A valine sat on an exposed helix face at the heart of the site, with a glutamate one turn away and a threonine-rich strand alongside. This surface belonged to the target, the DNA/RNA-binding protein Alba-like domain-containing protein of Ichthyophthirius multifiliis.

Target sequence: MSEQQQNQRQQHNSSTINVSRTTTSRTIQTRIKGALNHHEKVTVSGIGSAVENVVQSVAELQQKKLVVIAKTTTNLANQQSQRQSHQLLVELTRGEEFKLGGNQQQEQN

Starting design, a 68-residue helical minibinder: DDLFEAIFEALQQMAQQPDLGPEDFYILSRAFERLARKFDKDGGDSEKYKAMLEEFEQIIERRIREQQ

This is the structural model for those sequences.
């Protein structure tokens, strides 16, 4: 009975971001940048059709030099059906253009 | 366009990581093919993306041989 606990506080300890097939590249990028303000390494994970969203979002951030790819891992995600899905995990660190947002937050309107 | 080239570069770096095996390369290749098809539908250059896919396959084959 732990599902209705209103602990809606933001948690910045997470070093892993799980991506679904419907998570947009913009949302993924925002979450990666936010997590990199608090952690030196952040892992982005996607399963099945979410894998291409991981690749695209990481590529966009790398093009802007905001992240560096430190490690790539895949796993076989065993679902309890005959359907098996592959998981991609990409470990990221801050790139040379990354600015720590703790100094310059936009808190306007 | 520039975004597809960025995707190619990211996938090359992912494929060059240590401890990858054939399943890892399959997953990366499939992601690349799906993204390439997306950009081809948006008026991309089919010959350009096809050449990049072939180059990626060569990188994959090299990585597999290096692990044997």
């Amino acid at each position: 009975m732990s599902e209705q606990q209103q602990n809606q506080r933001q948690q910045h300890n997470s070093s892993t971001i799980n991506v679904s097939r419907t998570t947009t590249s913009r949302t993924i990028q925002t979450r990666i940048k936010g997590a990199l303000n608090h952690h030196e390494k952040v892992t982005v994970s996607g399963i099945g059709s979410a894998v291409e969203n991981v690749v695209q979002s990481v590529a966009e951030l790398q093009q802007k030099k905001l992240v560096v790819i430190a490690k790539t891992t895949t796993n076989l995600a065993n679902q309890q059906s005959q359907r098996q899905s592959h998981q991609l995990l990409v470990e990221l660190t801050r790139g040379e253009e990354f600015k720590l947002g703790g100094n310059q937050q936009q808190e306007q309107n | 366009d520039d975004l597809f080239e960025a995707i190619f570069e990211a996938l090359q770096q992912m494929a060059q990581q240590p401890d990858l095996g054939p399943e890892d390369f399959y997953i990366l290749s499939r992601a690349f093919e799906r993204l390439a098809r997306k950009f081809d539908k948006d008026g991309g250059d089919s010959e350009k993306y096809k050449a990049m896919l072939e180059e990626f396959e060569q990188i994959i084959e090299r990585r597999i041989r290096e692990q044997q």

All structures and outcomes here were computed, not measured in the lab.

The binder's first helix lay against that valine, target Val55, and nearby Ala59. The following loop reached target Thr72, and the second helix ran from target Thr74 to Glu52. A script chose the edits and applied them to the current lead, initially the starting design.

## Candidate 1

Gln17→Glu + Asp24→Val + Lys38→Arg, in the binder's loop and second helix, was predicted to weaken binding greatly and was dropped. Gln17 had rested against target Lys71 and Thr72, while Asp24 had hydrogen-bonded to target Thr74. Neither replacement kept a steady contact, Arg38 only grazed target Gln56 and Gln63, and the binder shifted position. Valine's side chain cannot form hydrogen bonds, which may have contributed, but no edit was tested alone.

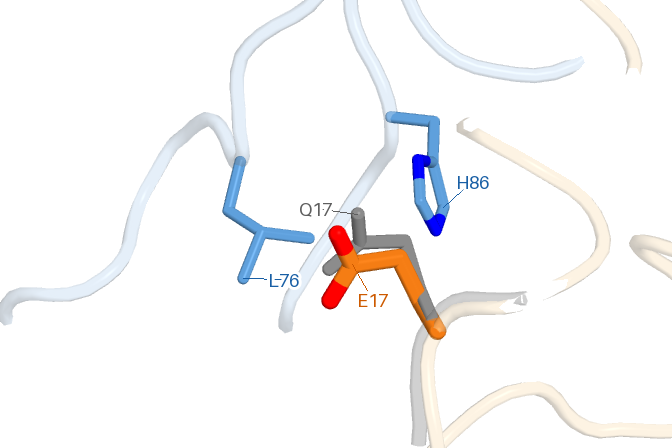
Gln17→Glu near target Leu76 and His86, with the old binder laid onto the new pose, the old side chain gray, the new one orange and target residues blue. In every panel, a dashed line is a polar contact in that particular model; the text counts only contacts that most of the models share.

## Candidate 2

Against the target, the Ala10→Leu form was predicted to perform worse than the current lead, which stayed in place. In the binder's first helix, Ala10 had sat against target Ala59. Leucine also reached target Val55, Val58 and Ile69, but binder Met14 lost target Val58, and binder Asp24 lost its hydrogen bond to the backbone of target Thr74. The added bulk probably disturbed a close fit, gaining local contacts at the expense of others.

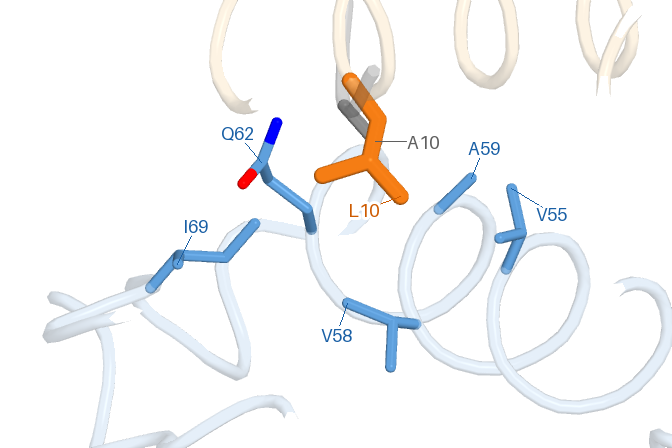
Ala10→Leu among target Val55, Val58, Ala59, Gln62 and Ile69.

## Candidate 3

Binding was evaluated for Ala6→Ser + Ala10→Phe + Met14→Asn, which severely hurt predicted binding and was discarded. Both alanines of the binder's first helix had touched target Ala59, and Met14 had nestled among target Val58, Ile69, Thr72 and Val90. The variant could not be placed reliably on the target. Crowding by phenylalanine and a short polar asparagine in a largely hydrophobic patch were both plausible causes.

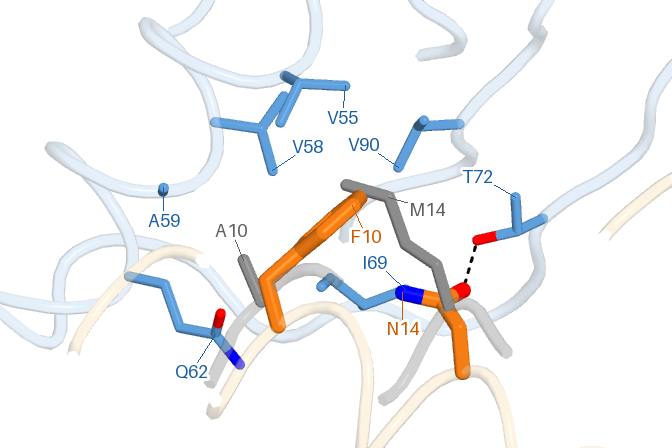
Ala10→Phe and Met14→Asn with target Val55, Val58, Ala59, Ile69, Thr72 and Val90.

## Candidate 4

Predicted binding to the target under Glu23→Met + Ile27→Tyr + Leu35→Ser was impaired, so the current lead stood. Along the binder's second helix, Met23 gained contact with target Leu76, and Tyr27 met target Thr74 and His86 as isoleucine had. Ser35, however, gave up leucine's packing against target Glu52 and Val55. That loss of nonpolar surface may have outweighed the new contact, although the effects could not be separated.

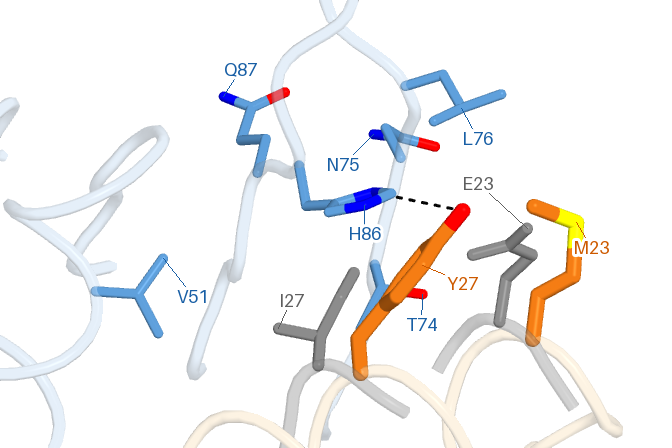
Ile27→Tyr and Glu23→Met near target Thr74, Asn75, Leu76 and His86.

## Candidate 5

The loop edit Leu20→Val in the binder was predicted to weaken binding and was not kept. Valine touched target Thr72 just as leucine had, but binder Asp24 lost its hydrogen bond to the backbone of target Thr74. The shorter side chain, branched closer to the backbone, may have altered how the loop seated the start of the second helix.

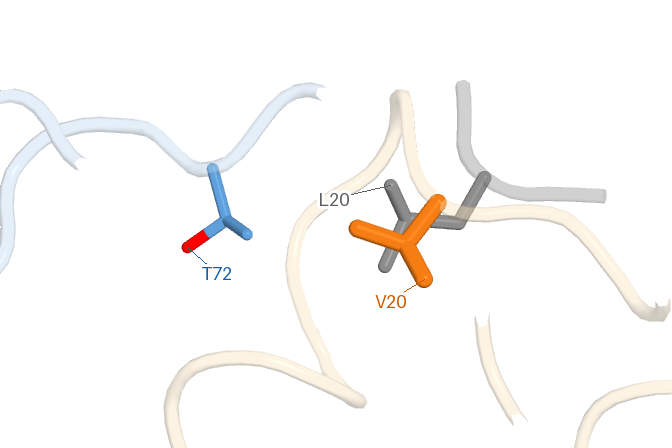
Leu20→Val beside target Thr72.

## Candidate 6

Against the target, the Leu28→Phe form performed far worse in the prediction than the current lead and was set aside. Leu28, in the binder's second helix, had only brushed target Leu88. With phenylalanine, no trustworthy bound arrangement emerged. A light contact apparently did not mean spare room, and the rigid ring may have disturbed either the interface or the binder's own packing.

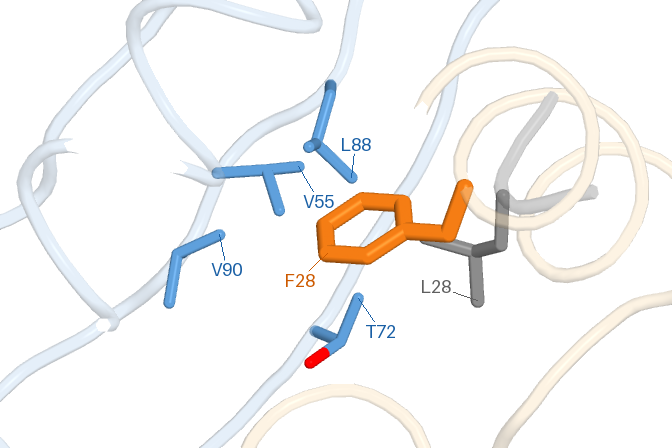
Leu28→Phe, laid onto the earlier design's pose, with target Val55, Thr72, Leu88 and Val90.

## Candidate 7

Binding was evaluated for Ala10→Val + Ile27→Met + Leu35→Arg, which greatly hurt computed binding and left the current lead unchanged. Arg35 formed a salt bridge with target Glu52 and a hydrogen bond to Gln56, but lacked leucine's contact with Val55. Val10 added target Ile69, while Met27 kept target His86 and lost Thr74. Meanwhile binder Met14 came away from target Val58, Ile69 and Val90. The new polar contacts seemingly could not repay the lost hydrophobic packing.

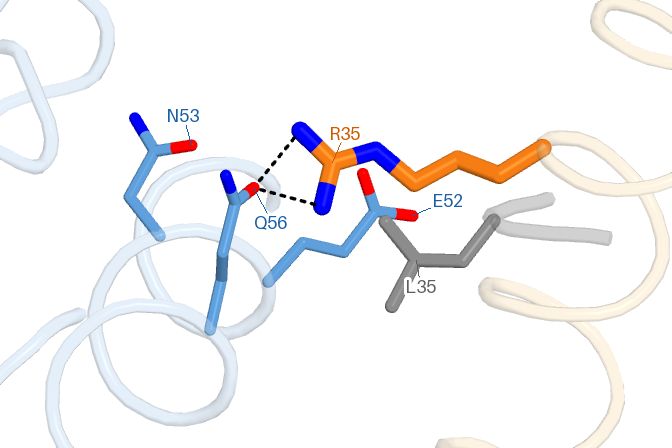
Leu35→Arg with target Glu52, Asn53 and Gln56, the old binder laid onto the new pose.

## Candidate 8

Modelled binding under Ile7→Thr + Ala10→Gly + Leu20→Ala was sharply impaired, and the edits were dropped. Binder Ile7 had lain against target Gln56 and Ala59, Ala10 against target Ala59, and Leu20 against target Thr72. The new complex was too uncertain for its contacts to be read. Every edit removed nonpolar surface, and glycine also tends to destabilize helices, so several causes were possible.

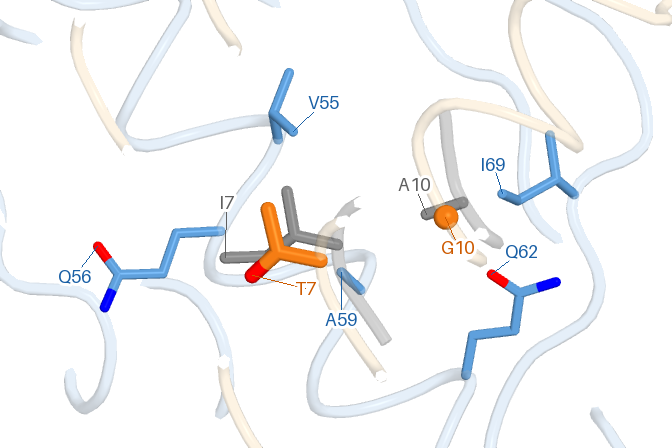
Ile7→Thr and Ala10→Gly facing target Val55, Gln56, Ala59, Gln62 and Ile69.

## Candidate 9

Spanning the first two helices, Met14→Tyr + Gln17→Trp + Ile27→Ser in the binder was predicted to weaken binding drastically and was discarded. Met14 had filled the patch around target Val58 and Val90, Gln17 had lain along target Lys71 and Thr72, and Ile27 had covered target Thr74 and His86. The variant found no dependable placement. The aromatic rings may have been too bulky, or serine too small to replace isoleucine.

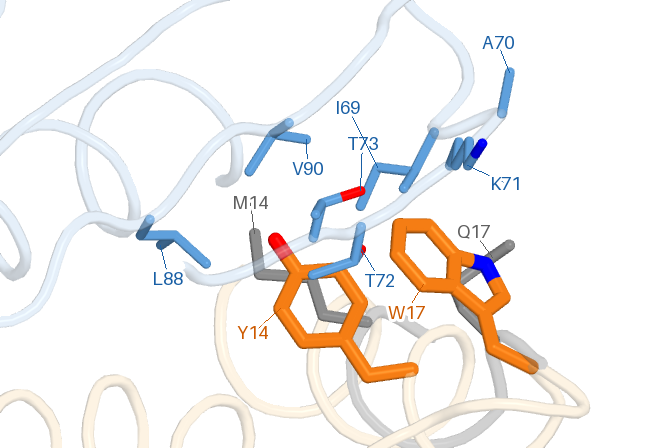
Met14→Tyr and Gln17→Trp, laid onto the earlier design's pose, near target Ile69, Lys71, Thr72 and Val90.

## Candidate 10

Against the target, the Leu3→Arg + Ala31→Ile + Glu61→Arg form was predicted to perform better than the current lead and replaced it, carrying all three edits forward. In the binder's second helix, Ala31 had scarcely reached target Val51 and Val55, whereas isoleucine settled against target Val51 and Leu88. The backbone of binder Met14 also gained a hydrogen bond to target Thr72. Arg3 only skimmed target Glu60, where leucine had packed, and position 61 in the third helix had no steady target contact before or after. Filling a hydrophobic gap was the likeliest explanation, but the arginines also changed the binder's charge, and no edit could be credited alone.

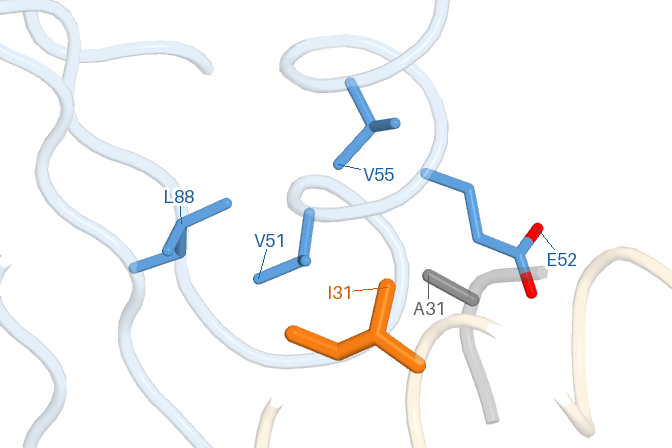
Ala31→Ile among target Val51, Glu52, Val55 and Leu88.

## Candidate 11

Binding was evaluated for Ala10→Glu + Met14→Phe + Ile27→Glu, which badly hurt predicted binding and was not retained. Binder Ala10 had faced target Ala59, Met14 had occupied its hydrophobic patch, and Ile27 had touched target Thr74, Leu76 and His86. No reliable complex was obtained. Burying carboxylates is costly, and phenylalanine cannot bend as methionine does, so either kind of change could have been responsible.

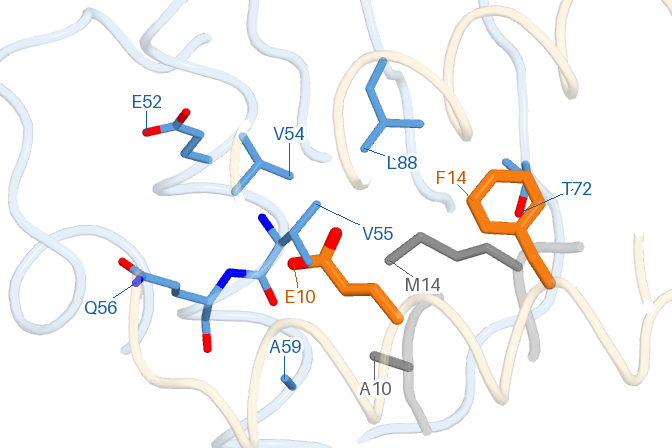
Met14→Phe and Ala10→Glu, laid onto the earlier design's pose, with target Val55, Gln56, Ala59, Thr72 and Leu88.

## Candidate 12

Predicted binding to the target under Leu11→Met was improved, and this candidate became the current lead. Both side chains lay against target Val55 from the binder's first helix, so the contacts did not explain the gain. Methionine is unbranched and flexible, and it may have fitted around the valine more comfortably while keeping the contact nonpolar.

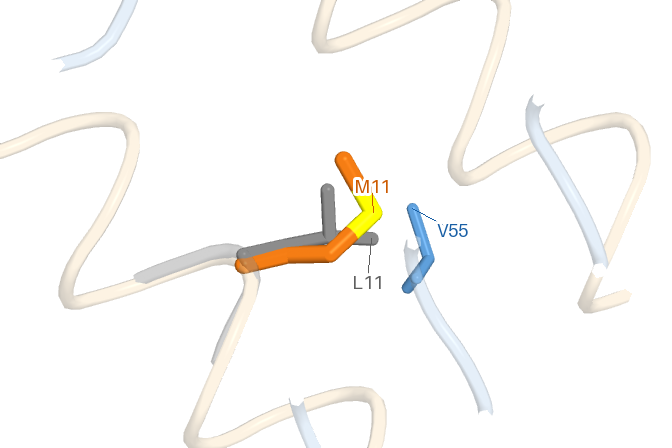
Leu11→Met against target Val55.

## Candidate 13

Near the start of the second helix, Glu23→Pro in the binder left predicted binding about as it was, and the current lead kept its glutamate. Both residues made only glancing contact with target Thr74. Proline is often tolerated in a helix's first turn, which, together with the peripheral location, could account for the neutral result.

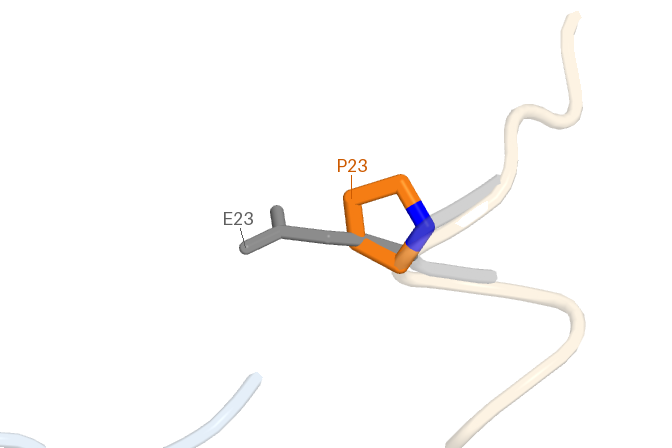
Glu23→Pro, with no target residue close enough to be drawn.

## Candidate 14

Against the target, the Leu35→Arg form was computed to perform far worse than the current lead and was dropped. Binder Leu35 had leaned on target Glu52 and Val55, and with arginine the binder's position became uncertain. This isolated an edit from candidate 7 and showed that it sufficed for a large predicted loss in the current lead. Despite the nearby glutamate, the position seemed to need nonpolar packing, consistent with the serine in candidate 4.

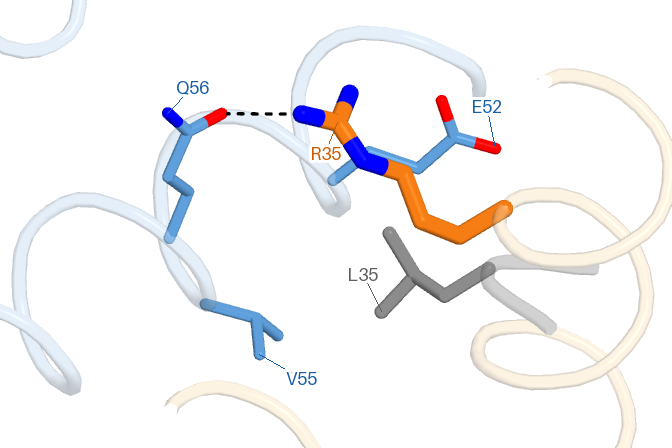
Leu35→Arg near target Glu52, Val55 and Gln56.

## Candidate 15

Binding was evaluated again for Leu28→Phe, which greatly hurt the current lead's predicted binding and was not kept. Binder Leu28 by now touched target Thr72, and phenylalanine extended that to Thr74 and Leu88. Elsewhere, binder Ala6 left target Ala59, and the hydrogen bonds from binder Met14 to target Thr72 and from binder Gln17 to target Ile69 disappeared. The ring probably levered the first helix and loop out of place, a misfit that would also explain candidate 6.

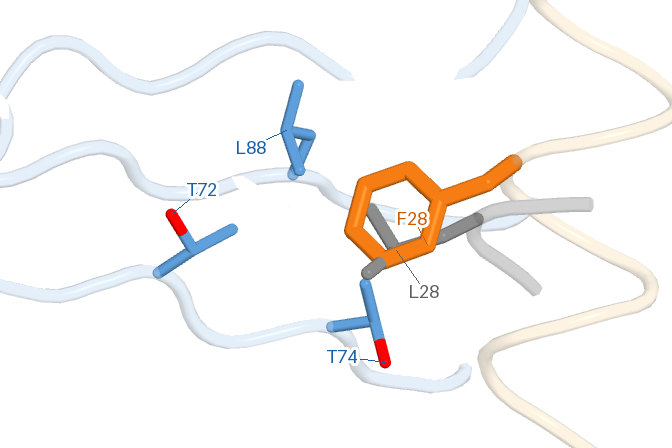
Leu28→Phe with target Thr72, Thr74 and Leu88.

## Candidate 16

Expected binding under Leu35→Arg + Phe56→Leu + Gln58→Arg was heavily impaired, and the current lead stood. Binder Leu35 had packed against target Glu52 and Val55, while Phe56 and Gln58 in the binder's third helix had made no steady target contact. The variant could not be positioned with confidence. Arg35 alone had done the same, and the added edits offered no rescue.

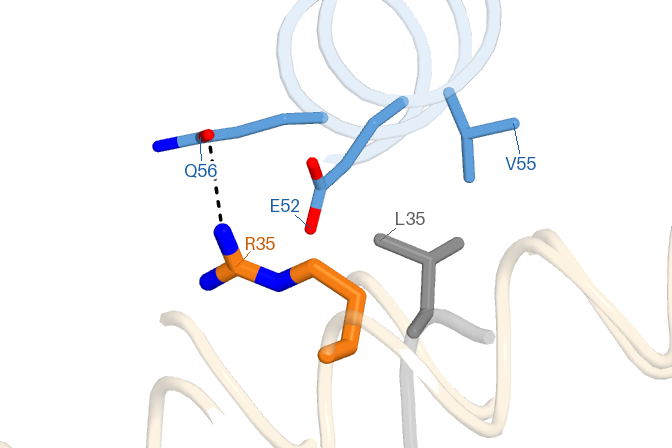
Leu35→Arg beside target Glu52, Val55 and Gln56.

## Candidate 17

The charge reversal Asp24→Arg in the binder was predicted to weaken binding and was not adopted. Aspartate had hydrogen-bonded to target Thr74. Arginine still did so, through bonds involving backbone atoms, and binder Ile27 gained target Asn75. However, binder Met14 lost its backbone hydrogen bond to target Thr72, and binder Gln17 lost both its bond and its packing with target Ile69. Accommodating the long side chain at one end of the strand may have loosened the other.

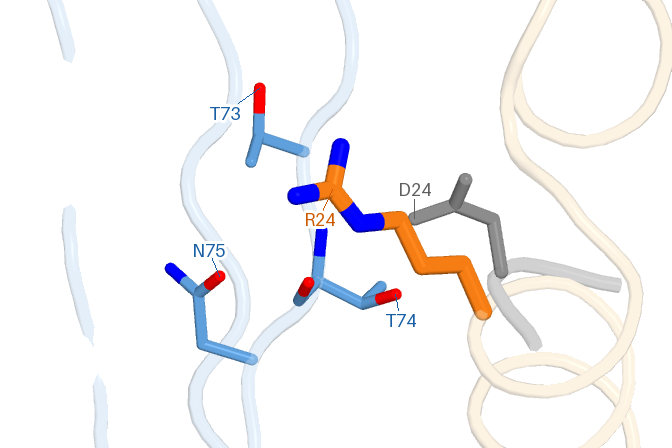
Asp24→Arg along target Thr73, Thr74 and Asn75.

## Final design

The best design overall was candidate 12, carrying Leu3→Arg + Leu11→Met + Ala31→Ile + Glu61→Arg. It was predicted to bind far better than the starting design, and its interface was modelled with confidence.

Final sequence: DDRFEAIFEAMQQMAQQPDLGPEDFYILSRIFERLARKFDKDGGDSEKYKAMLEEFEQIIRRRIREQQ

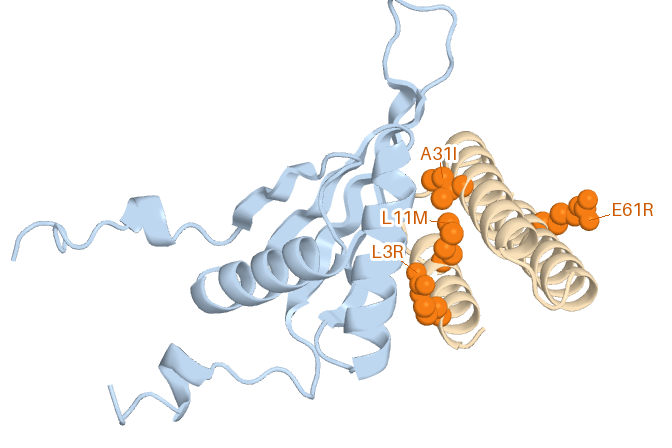
The whole final complex, with the target pale blue, the binder pale orange and the side chains that differ from the start as orange spheres.

## What the target wanted

The predictions favored a nonpolar centre built from aliphatic side chains and methionines. Binder Ile7, Met11 and Leu35 gathered around target Val55, Met14 lay among target Val58, Ile69, Thr72 and Val90, and Ile31 reached target Val51 and Leu88. Of the retained edits, only Met11 was shown to help by itself. Small alanines at binder positions 6 and 10 suited the close approach to target Ala59, although only leucine at position 10 was tested alone.

Along the strand, the favored design combined packing by binder Leu20, Ile27 and Leu28 with hydrogen bonds from the Met14 backbone, Gln17 and Asp24 to target Thr72, Ile69 and Thr74, respectively. Binder Arg34 and Lys38 formed salt bridges with target Glu52, leaving position 35 free to stay hydrophobic.

The predictions argued against extra bulk at binder position 10, valine at 20, phenylalanine at 28 and arginine at 24 or 35. Added contacts repeatedly came with weaker predicted binding when they displaced existing ones, so the favored side chains were those that fitted while preserving Met14's packing and the hydrogen bonds along the strand.